Student: The target is a virulence factor domain-containing protein from Bacteria candidate phyla, possibly just one domain of it.

Its sequence is: MATYRVISWKGIPSLVEAQDGDRTTRTPLSQRFQDLIDAAAMRQGASESQAYLDGWEAGPVSDRPGSADAVAQAVVAELEGTFEEVLRKTLPSPSPS

The starting minibinder is: SELEMRFKALKIKLMRKYMVEFMANHGTDADIKRAIAEAIEDLHNQVDASMDEKKIEKMAEKKVAKVTKKYLAKKAAAANQ

What is the site like?

Tutor: The target's helices present Gln34, Asp38, Met42, Ser49, Tyr52 and Leu53, and its strands add Ile7, Leu15, Arg26 and Trp56. The binder lays its first helix across this surface, supported by its second. All structures and outcomes here come from computation, not from laboratory measurement.

Student: Is the p.Met19Ile variant a stronger or weaker binder than the start?

Tutor: Neither; predicted binding is equivalent. In the binder's first helix, Met19 rests against target Leu53 and Trp56. The shorter isoleucine keeps only Trp56, and nearby contacts reshuffle. The start remains our working design.

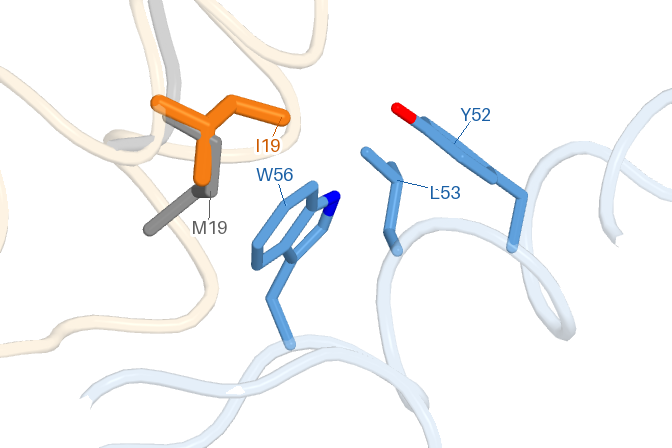
The p.Met19Ile mutation, with the old side chain gray, the new one orange, and target Tyr52, Leu53 and Trp56 blue. The close-ups each come from a single predicted structure, whose polar contacts are dashed; the text goes by what most predictions agree on, which may be fewer bonds.

Student: Does p.Ala24Ile enhance affinity over the working design?

Tutor: No, predicted affinity is comparable. Near the end of the binder's first helix, isoleucine still meets target Arg26 and adds Ile7, but alanine's backbone hydrogen bond to Arg26 disappears. The gain and loss may cancel.

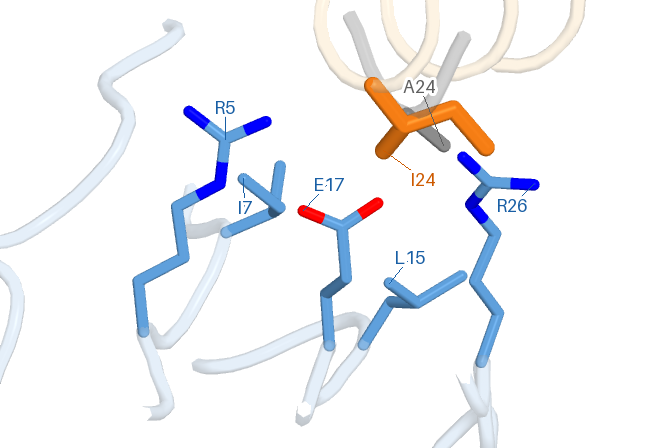
Here p.Ala24Ile appears with target Arg5, Ile7, Leu15, Glu17 and Arg26.

Student: How is binding affected by p.Val20Gln?

Tutor: Negatively, in the prediction. The binder's first-helix valine lies against target Leu15 and Trp56. Glutamine keeps Trp56 and hydrogen-bonds to target Ser14 and Gln34, but loses Leu15. Those bonds may not repay the cost of stripping water from an amide.

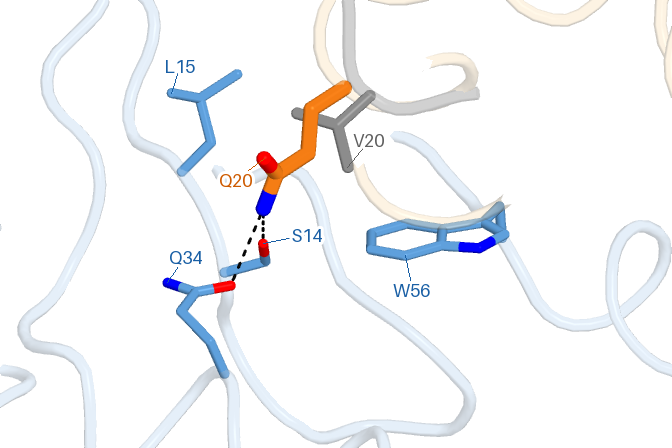
Target Ser14, Leu15, Gln34 and Trp56 are drawn around p.Val20Gln.

Student: Does p.Asn25Arg retain, exceed or fall short of the working design's binding?

Tutor: It is predicted to retain it. Binder Asn25, late in the first helix, only grazes target Arg26. Arginine puts a like charge nearby, apparently at little cost in so peripheral a spot.

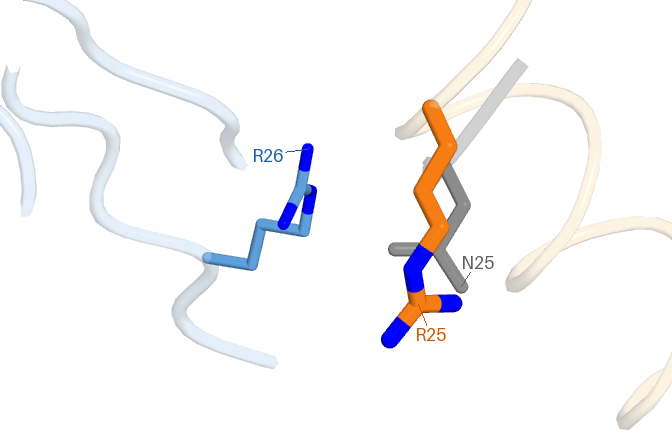
The p.Asn25Arg mutation sits beside target Arg26.

Student: Which binds more tightly, p.Tyr71Met or the working design?

Tutor: The variant, by prediction, so it becomes the working design. Neither side chain at this third-helix position makes steady target contact. Elsewhere, binder Ile12 trades target Tyr52 for Ser47, binder Arg16 and Met19 pick up Tyr52, and binder Met15 leaves target Ser49 and Leu53. The benefit may be indirect; the contacts don't establish its cause.

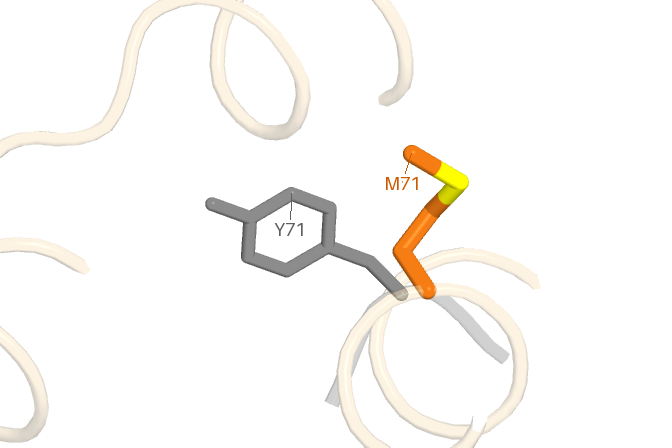
The p.Tyr71Met site, with the old binder laid onto the new pose and no target residue close enough to draw.

Student: Should I worry about p.Arg16Phe, or welcome it?

Tutor: Binding is predicted to worsen. Binder Arg16, midway along the first helix, contacts target Gln34 and Ile37 and forms a salt bridge with Asp38. Phenylalanine keeps Ile37 and reaches target Trp56, but gives up Gln34 and Asp38. An uncharged ring seems a poor substitute beside these polar residues.

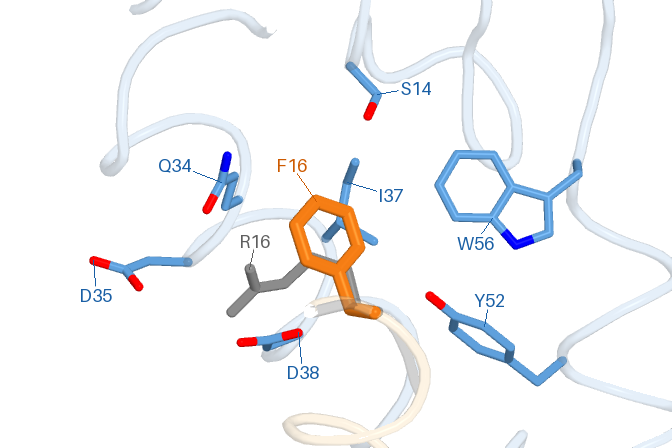
The p.Arg16Phe mutation among target Ser14, Gln34, Asp35, Ile37, Asp38, Tyr52 and Trp56.

Student: Which better describes p.Gly27Asp, stronger or weaker than the working design?

Tutor: Far weaker, as modelled. Binder Gly27, in the loop after the first helix, brushes target Glu17 and Arg26, while aspartate finds no lasting partner. Binder Met19 also loses target Tyr52. Glycine allows backbone angles that other residues resist, so the loop may need it to turn.

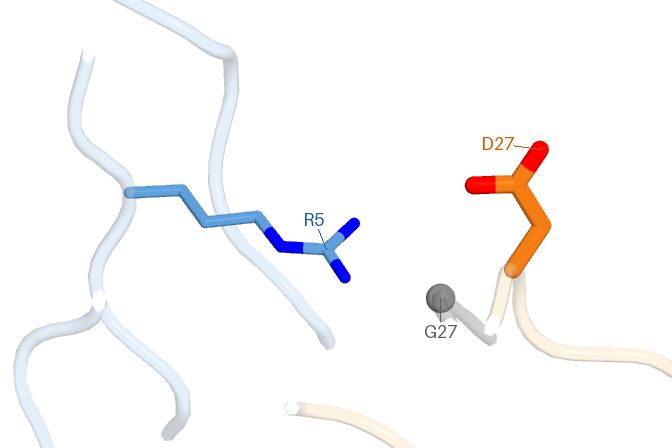
The p.Gly27Asp mutation near target Arg5, with the old binder laid onto the new pose.

Student: Does p.Ala24Thr show enhanced affinity?

Tutor: Yes, computed affinity is enhanced, and it joins p.Tyr71Met in the working design. Binder Ala24 by now touches target Pro28, whereas threonine reaches both Pro28 and Arg26. Binder Met23 also gains target Leu15. A small, partly polar side chain may suit this edge, where the bulkier isoleucine brings no benefit to the starting design.

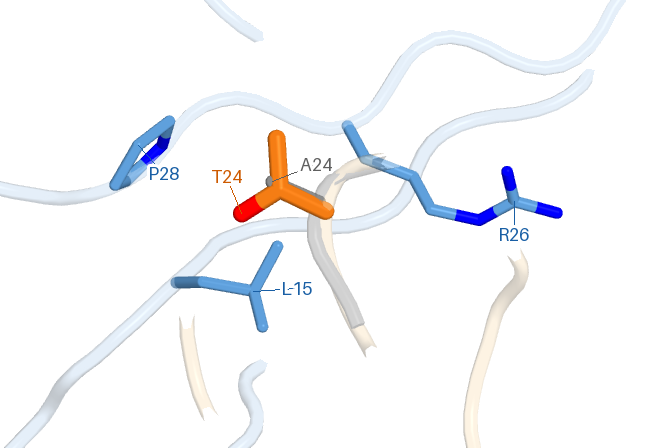
Here p.Ala24Thr appears with target Leu15, Arg26 and Pro28.

Student: What does p.Arg34Glu do to binding?

Tutor: Very little, the prediction says. Either side chain on the binder's second helix leans on target Leu53, which suggests that charge matters little here. Binder Thr28 gains target Arg5 and Ile7 without evident benefit, and the mutation isn't kept.

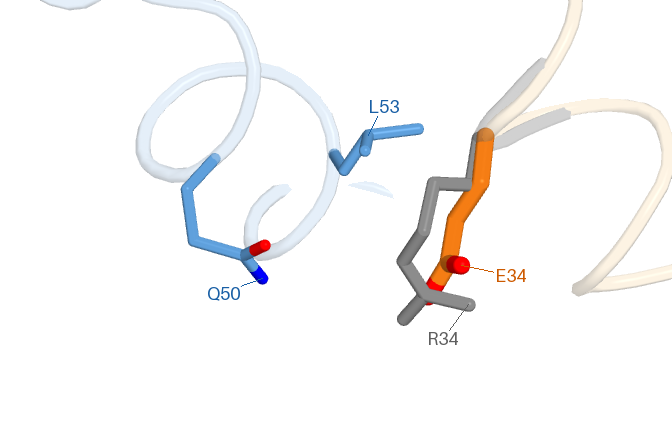
Target Gln50 and Leu53 are drawn beside p.Arg34Glu.

Student: Does p.Thr28Phe match, exceed or fall short of the working design?

Tutor: Its predicted binding falls short. The binder's loop threonine skims target Arg5 and Ile7, while phenylalanine settles against Ile7, Trp56, Glu57 and Ala58. However, binder Met5, Met19 and Thr24 lose target Met42, Tyr52 and Pro28, respectively. Making room for the ring may unsettle the rest of the interface.

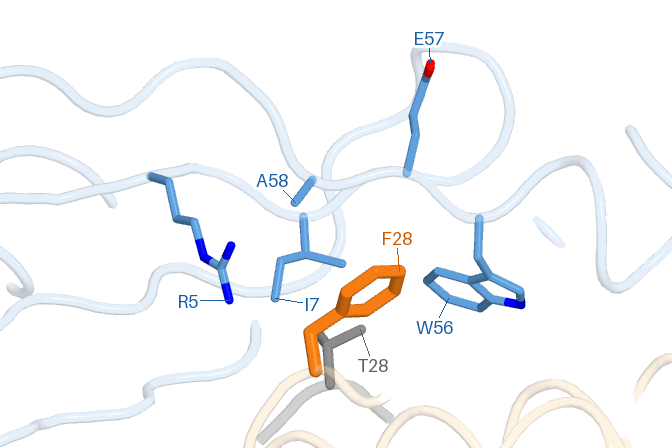
The p.Thr28Phe mutation with target Arg5, Ile7, Trp56, Glu57 and Ala58.

Student: Compare p.Glu41Asp with the working design: which binds more tightly?

Tutor: Neither; the predictions look equivalent. Binder Glu41, in the second helix, has only glancing contact with target Ser47, Glu48 and Ser49. Aspartate rests on Ser49 but sits near the like charge of Glu48, perhaps an even trade. Glutamate stays.

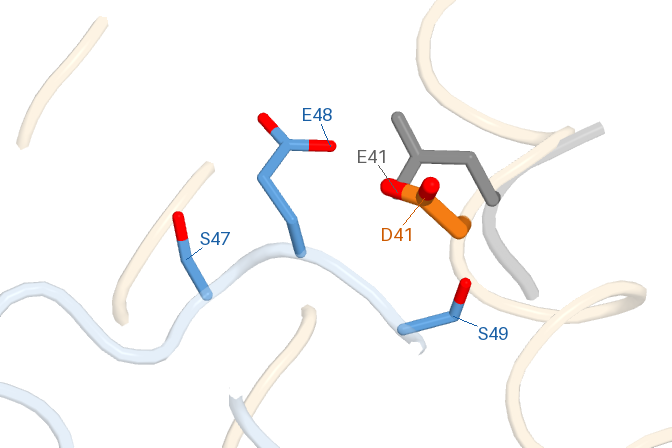
Here p.Glu41Asp appears with target Ser47, Glu48 and Ser49.

Student: Is p.Gly27Ile anything to be concerned about?

Tutor: Yes, binding is predicted to worsen greatly. The binder loop loses glycine's light touch on target Glu17 and Arg26, isoleucine holds nothing steadily, and binder Arg16 loses packing against target Asp38. Acidic and hydrophobic replacements both fare badly, which points to a backbone requirement for glycine.

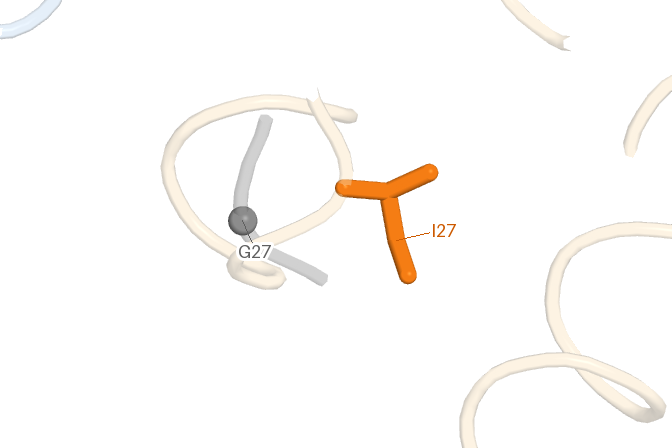
The p.Gly27Ile site, with the old binder laid onto the new pose and no target residue within drawing distance.

Student: Would you call p.Met23Tyr a stronger binder or a weaker one?

Tutor: A weaker one, by prediction. Binder Met23, in the first helix, nestles among target Ile7, Leu15 and Trp56. Tyrosine keeps these and adds a backbone hydrogen bond to target Arg26, so the contacts don't explain the decline. Flexible methionine may simply fit better.

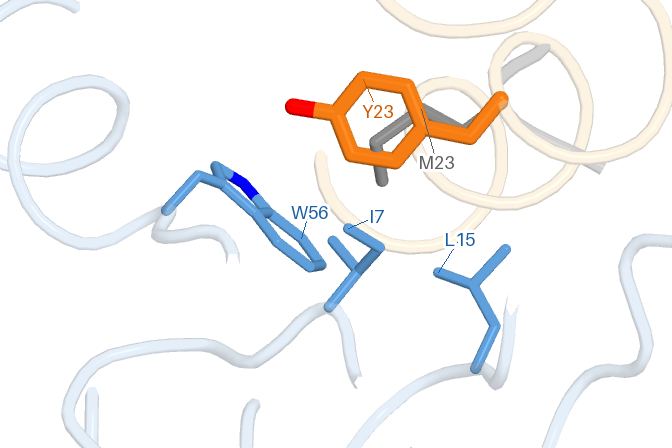
Target Ile7, Leu15 and Trp56 are drawn around p.Met23Tyr.

Student: Does p.Glu41Arg improve on the working design's affinity?

Tutor: No, predicted affinity is sharply diminished. Glutamate skirts target Ser47, Glu48 and Ser49; arginine merely brushes Glu48, forming no salt bridge. Binder Arg16 gains contacts, but binder Met5, Lys8 and Met19 lose target Met42, Ser47 and Tyr52, respectively. An opposite charge nearby doesn't guarantee a useful pairing.

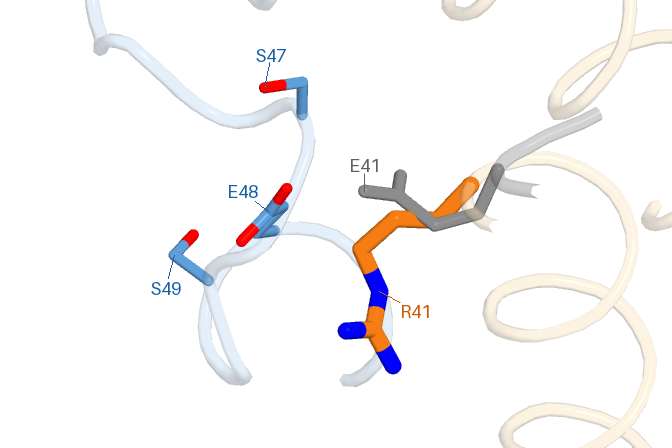
The p.Glu41Arg mutation beside target Ser47, Glu48 and Ser49.

Student: How does binding respond to p.Arg16Lys?

Tutor: Very negatively, as computed. Lysine preserves the salt bridge to target Asp38 and hydrogen-bonds to Gln34, but its packing moves from those residues to target Tyr52 and Trp56. Binder Met5 and Ala9 also lose target Met42. Charge alone seems insufficient; arginine's reach and flat guanidinium group probably matter.

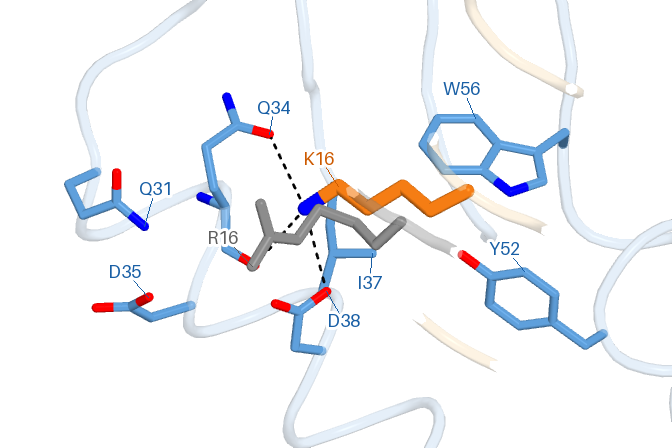
The p.Arg16Lys mutation among target Gln31, Gln34, Asp35, Ile37, Asp38, Tyr52 and Trp56.

Student: On the present working design, does p.Met19Ile retain, exceed or fall short of its binding?

Tutor: It is predicted to exceed it, and is carried forward. Isoleucine again gives up target Leu53, but here keeps Tyr52 as well as Trp56. Binder Thr28 gains target Arg5 and Ile7, and binder Glu41 hydrogen-bonds to the backbone of target Ser49. Since the same mutation is neutral in the starting design, its value appears to depend on p.Tyr71Met, p.Ala24Thr or both.

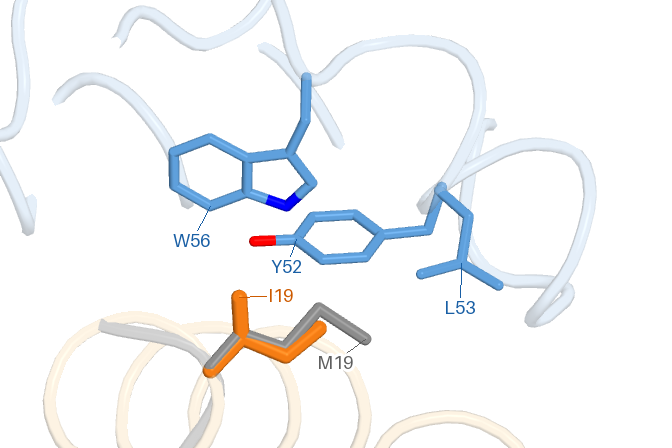
Here p.Met19Ile appears with target Tyr52, Leu53 and Trp56.

Student: Which holds the target more tightly, p.Met23Ile or this working design?

Tutor: The working design is expected to. Isoleucine keeps target Ile7 and Leu15 but misses Trp56, and the contacts just gained by binder Thr28 and Glu41 disappear. Together with the tyrosine result, this suggests a need for both length and flexibility.

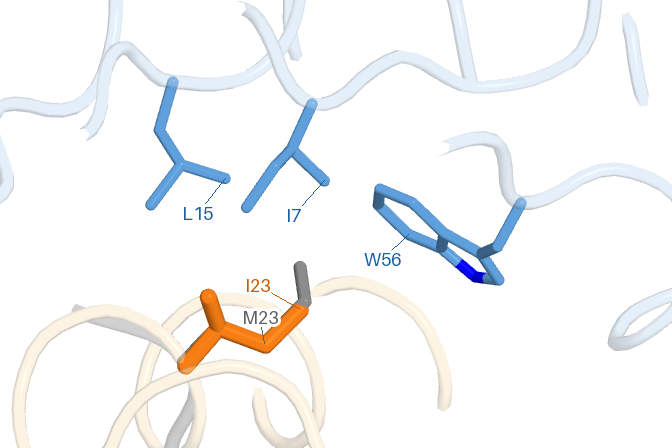
Target Ile7, Leu15 and Trp56 are drawn beside p.Met23Ile.

Student: Should I worry about p.Glu41Arg in this background, or not?

Tutor: Yes, binding is again predicted to worsen. Binder Glu41 now rests on target Ser49 and hydrogen-bonds to its backbone, despite target Glu48 nearby. Arginine hardly meets Ser49. A carboxylate can accept a hydrogen bond from a backbone amide and arginine's side chain cannot, which may contribute.

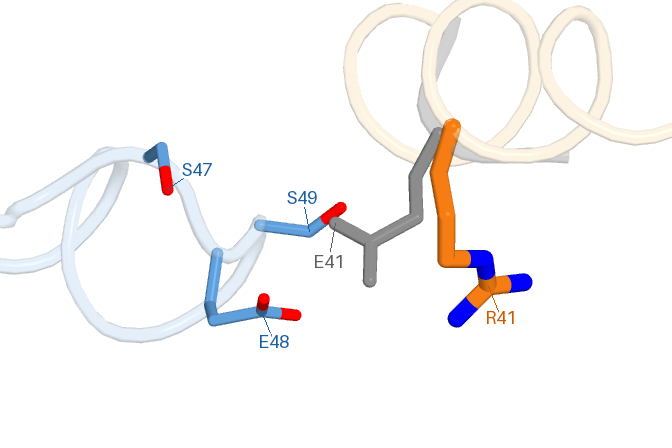
Here p.Glu41Arg appears with target Ser47, Glu48 and Ser49.

Student: And is p.Arg16Lys stronger or weaker than the current working design?

Tutor: Far weaker, in the prediction. This time lysine loses target Gln34 and Asp38, salt bridge included, and lies against Trp56. Binder Thr28 also lets go of target Arg5 and Ile7. With or without the bridge, lysine seems unable to stand in for arginine.

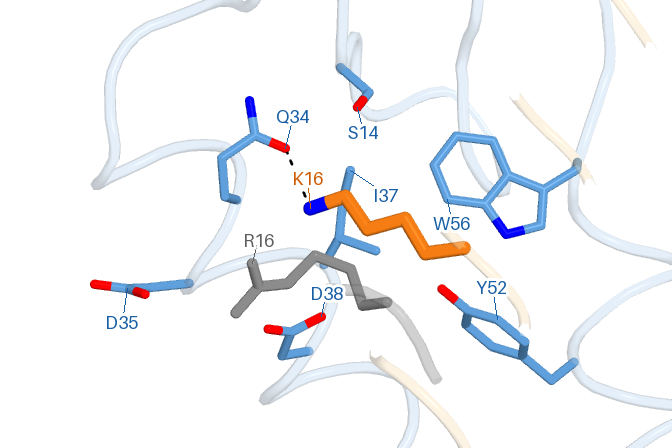
The p.Arg16Lys mutation with target Ser14, Gln34, Asp35, Ile37, Asp38, Tyr52 and Trp56.

Student: Which design comes out best overall?

Tutor: The one carrying p.Met19Ile + p.Ala24Thr + p.Tyr71Met. Its predicted binding is far better than the start's, and its interface is modelled with confidence.

Its sequence is: SELEMRFKALKIKLMRKYIVEFMTNHGTDADIKRAIAEAIEDLHNQVDASMDEKKIEKMAEKKVAKVTKKMLAKKAAAANQ

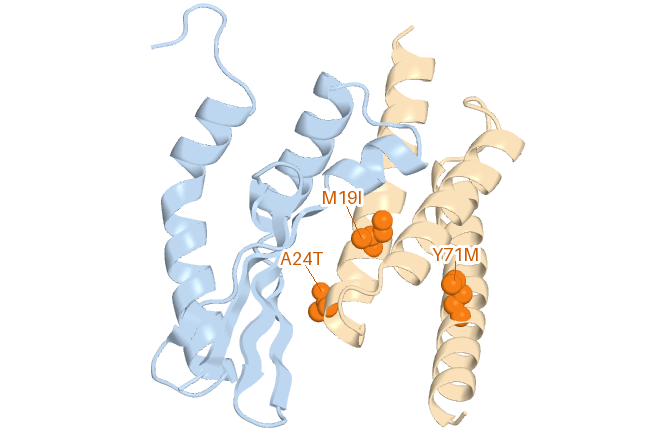
The whole final complex, with the target pale blue, the binder pale orange, and the side chains of p.Met19Ile + p.Ala24Thr + p.Tyr71Met as orange spheres.

Student: So what does this target want from a binder?

Tutor: The predictions favor a first helix with a largely hydrophobic face: Ile12 against target Ala41 and Met42, Met15 and Ile19 against target Tyr52, Val20 against target Trp56, and a flexible Met23 spanning target Ile7, Leu15 and Trp56. Within that face, they favor Arg16 paired with target Asp38, and a modest Thr24 by target Pro28.

Beyond that helix, they favor binder Gly27 in the loop, a small polar Thr28 by target Arg5, and an acidic residue at binder position 41 beside target Ser49. Binder Met71 seems to help from a distance, while binder positions 25 and 34 tolerate the charge changes tried.

On the binder, they argue against replacing Gly27, swapping Arg16 even for lysine, and placing glutamine at 20, isoleucine at 23, aromatic rings at 23 or 28, or arginine at 41. Extra local contacts alone don't ensure better predicted binding.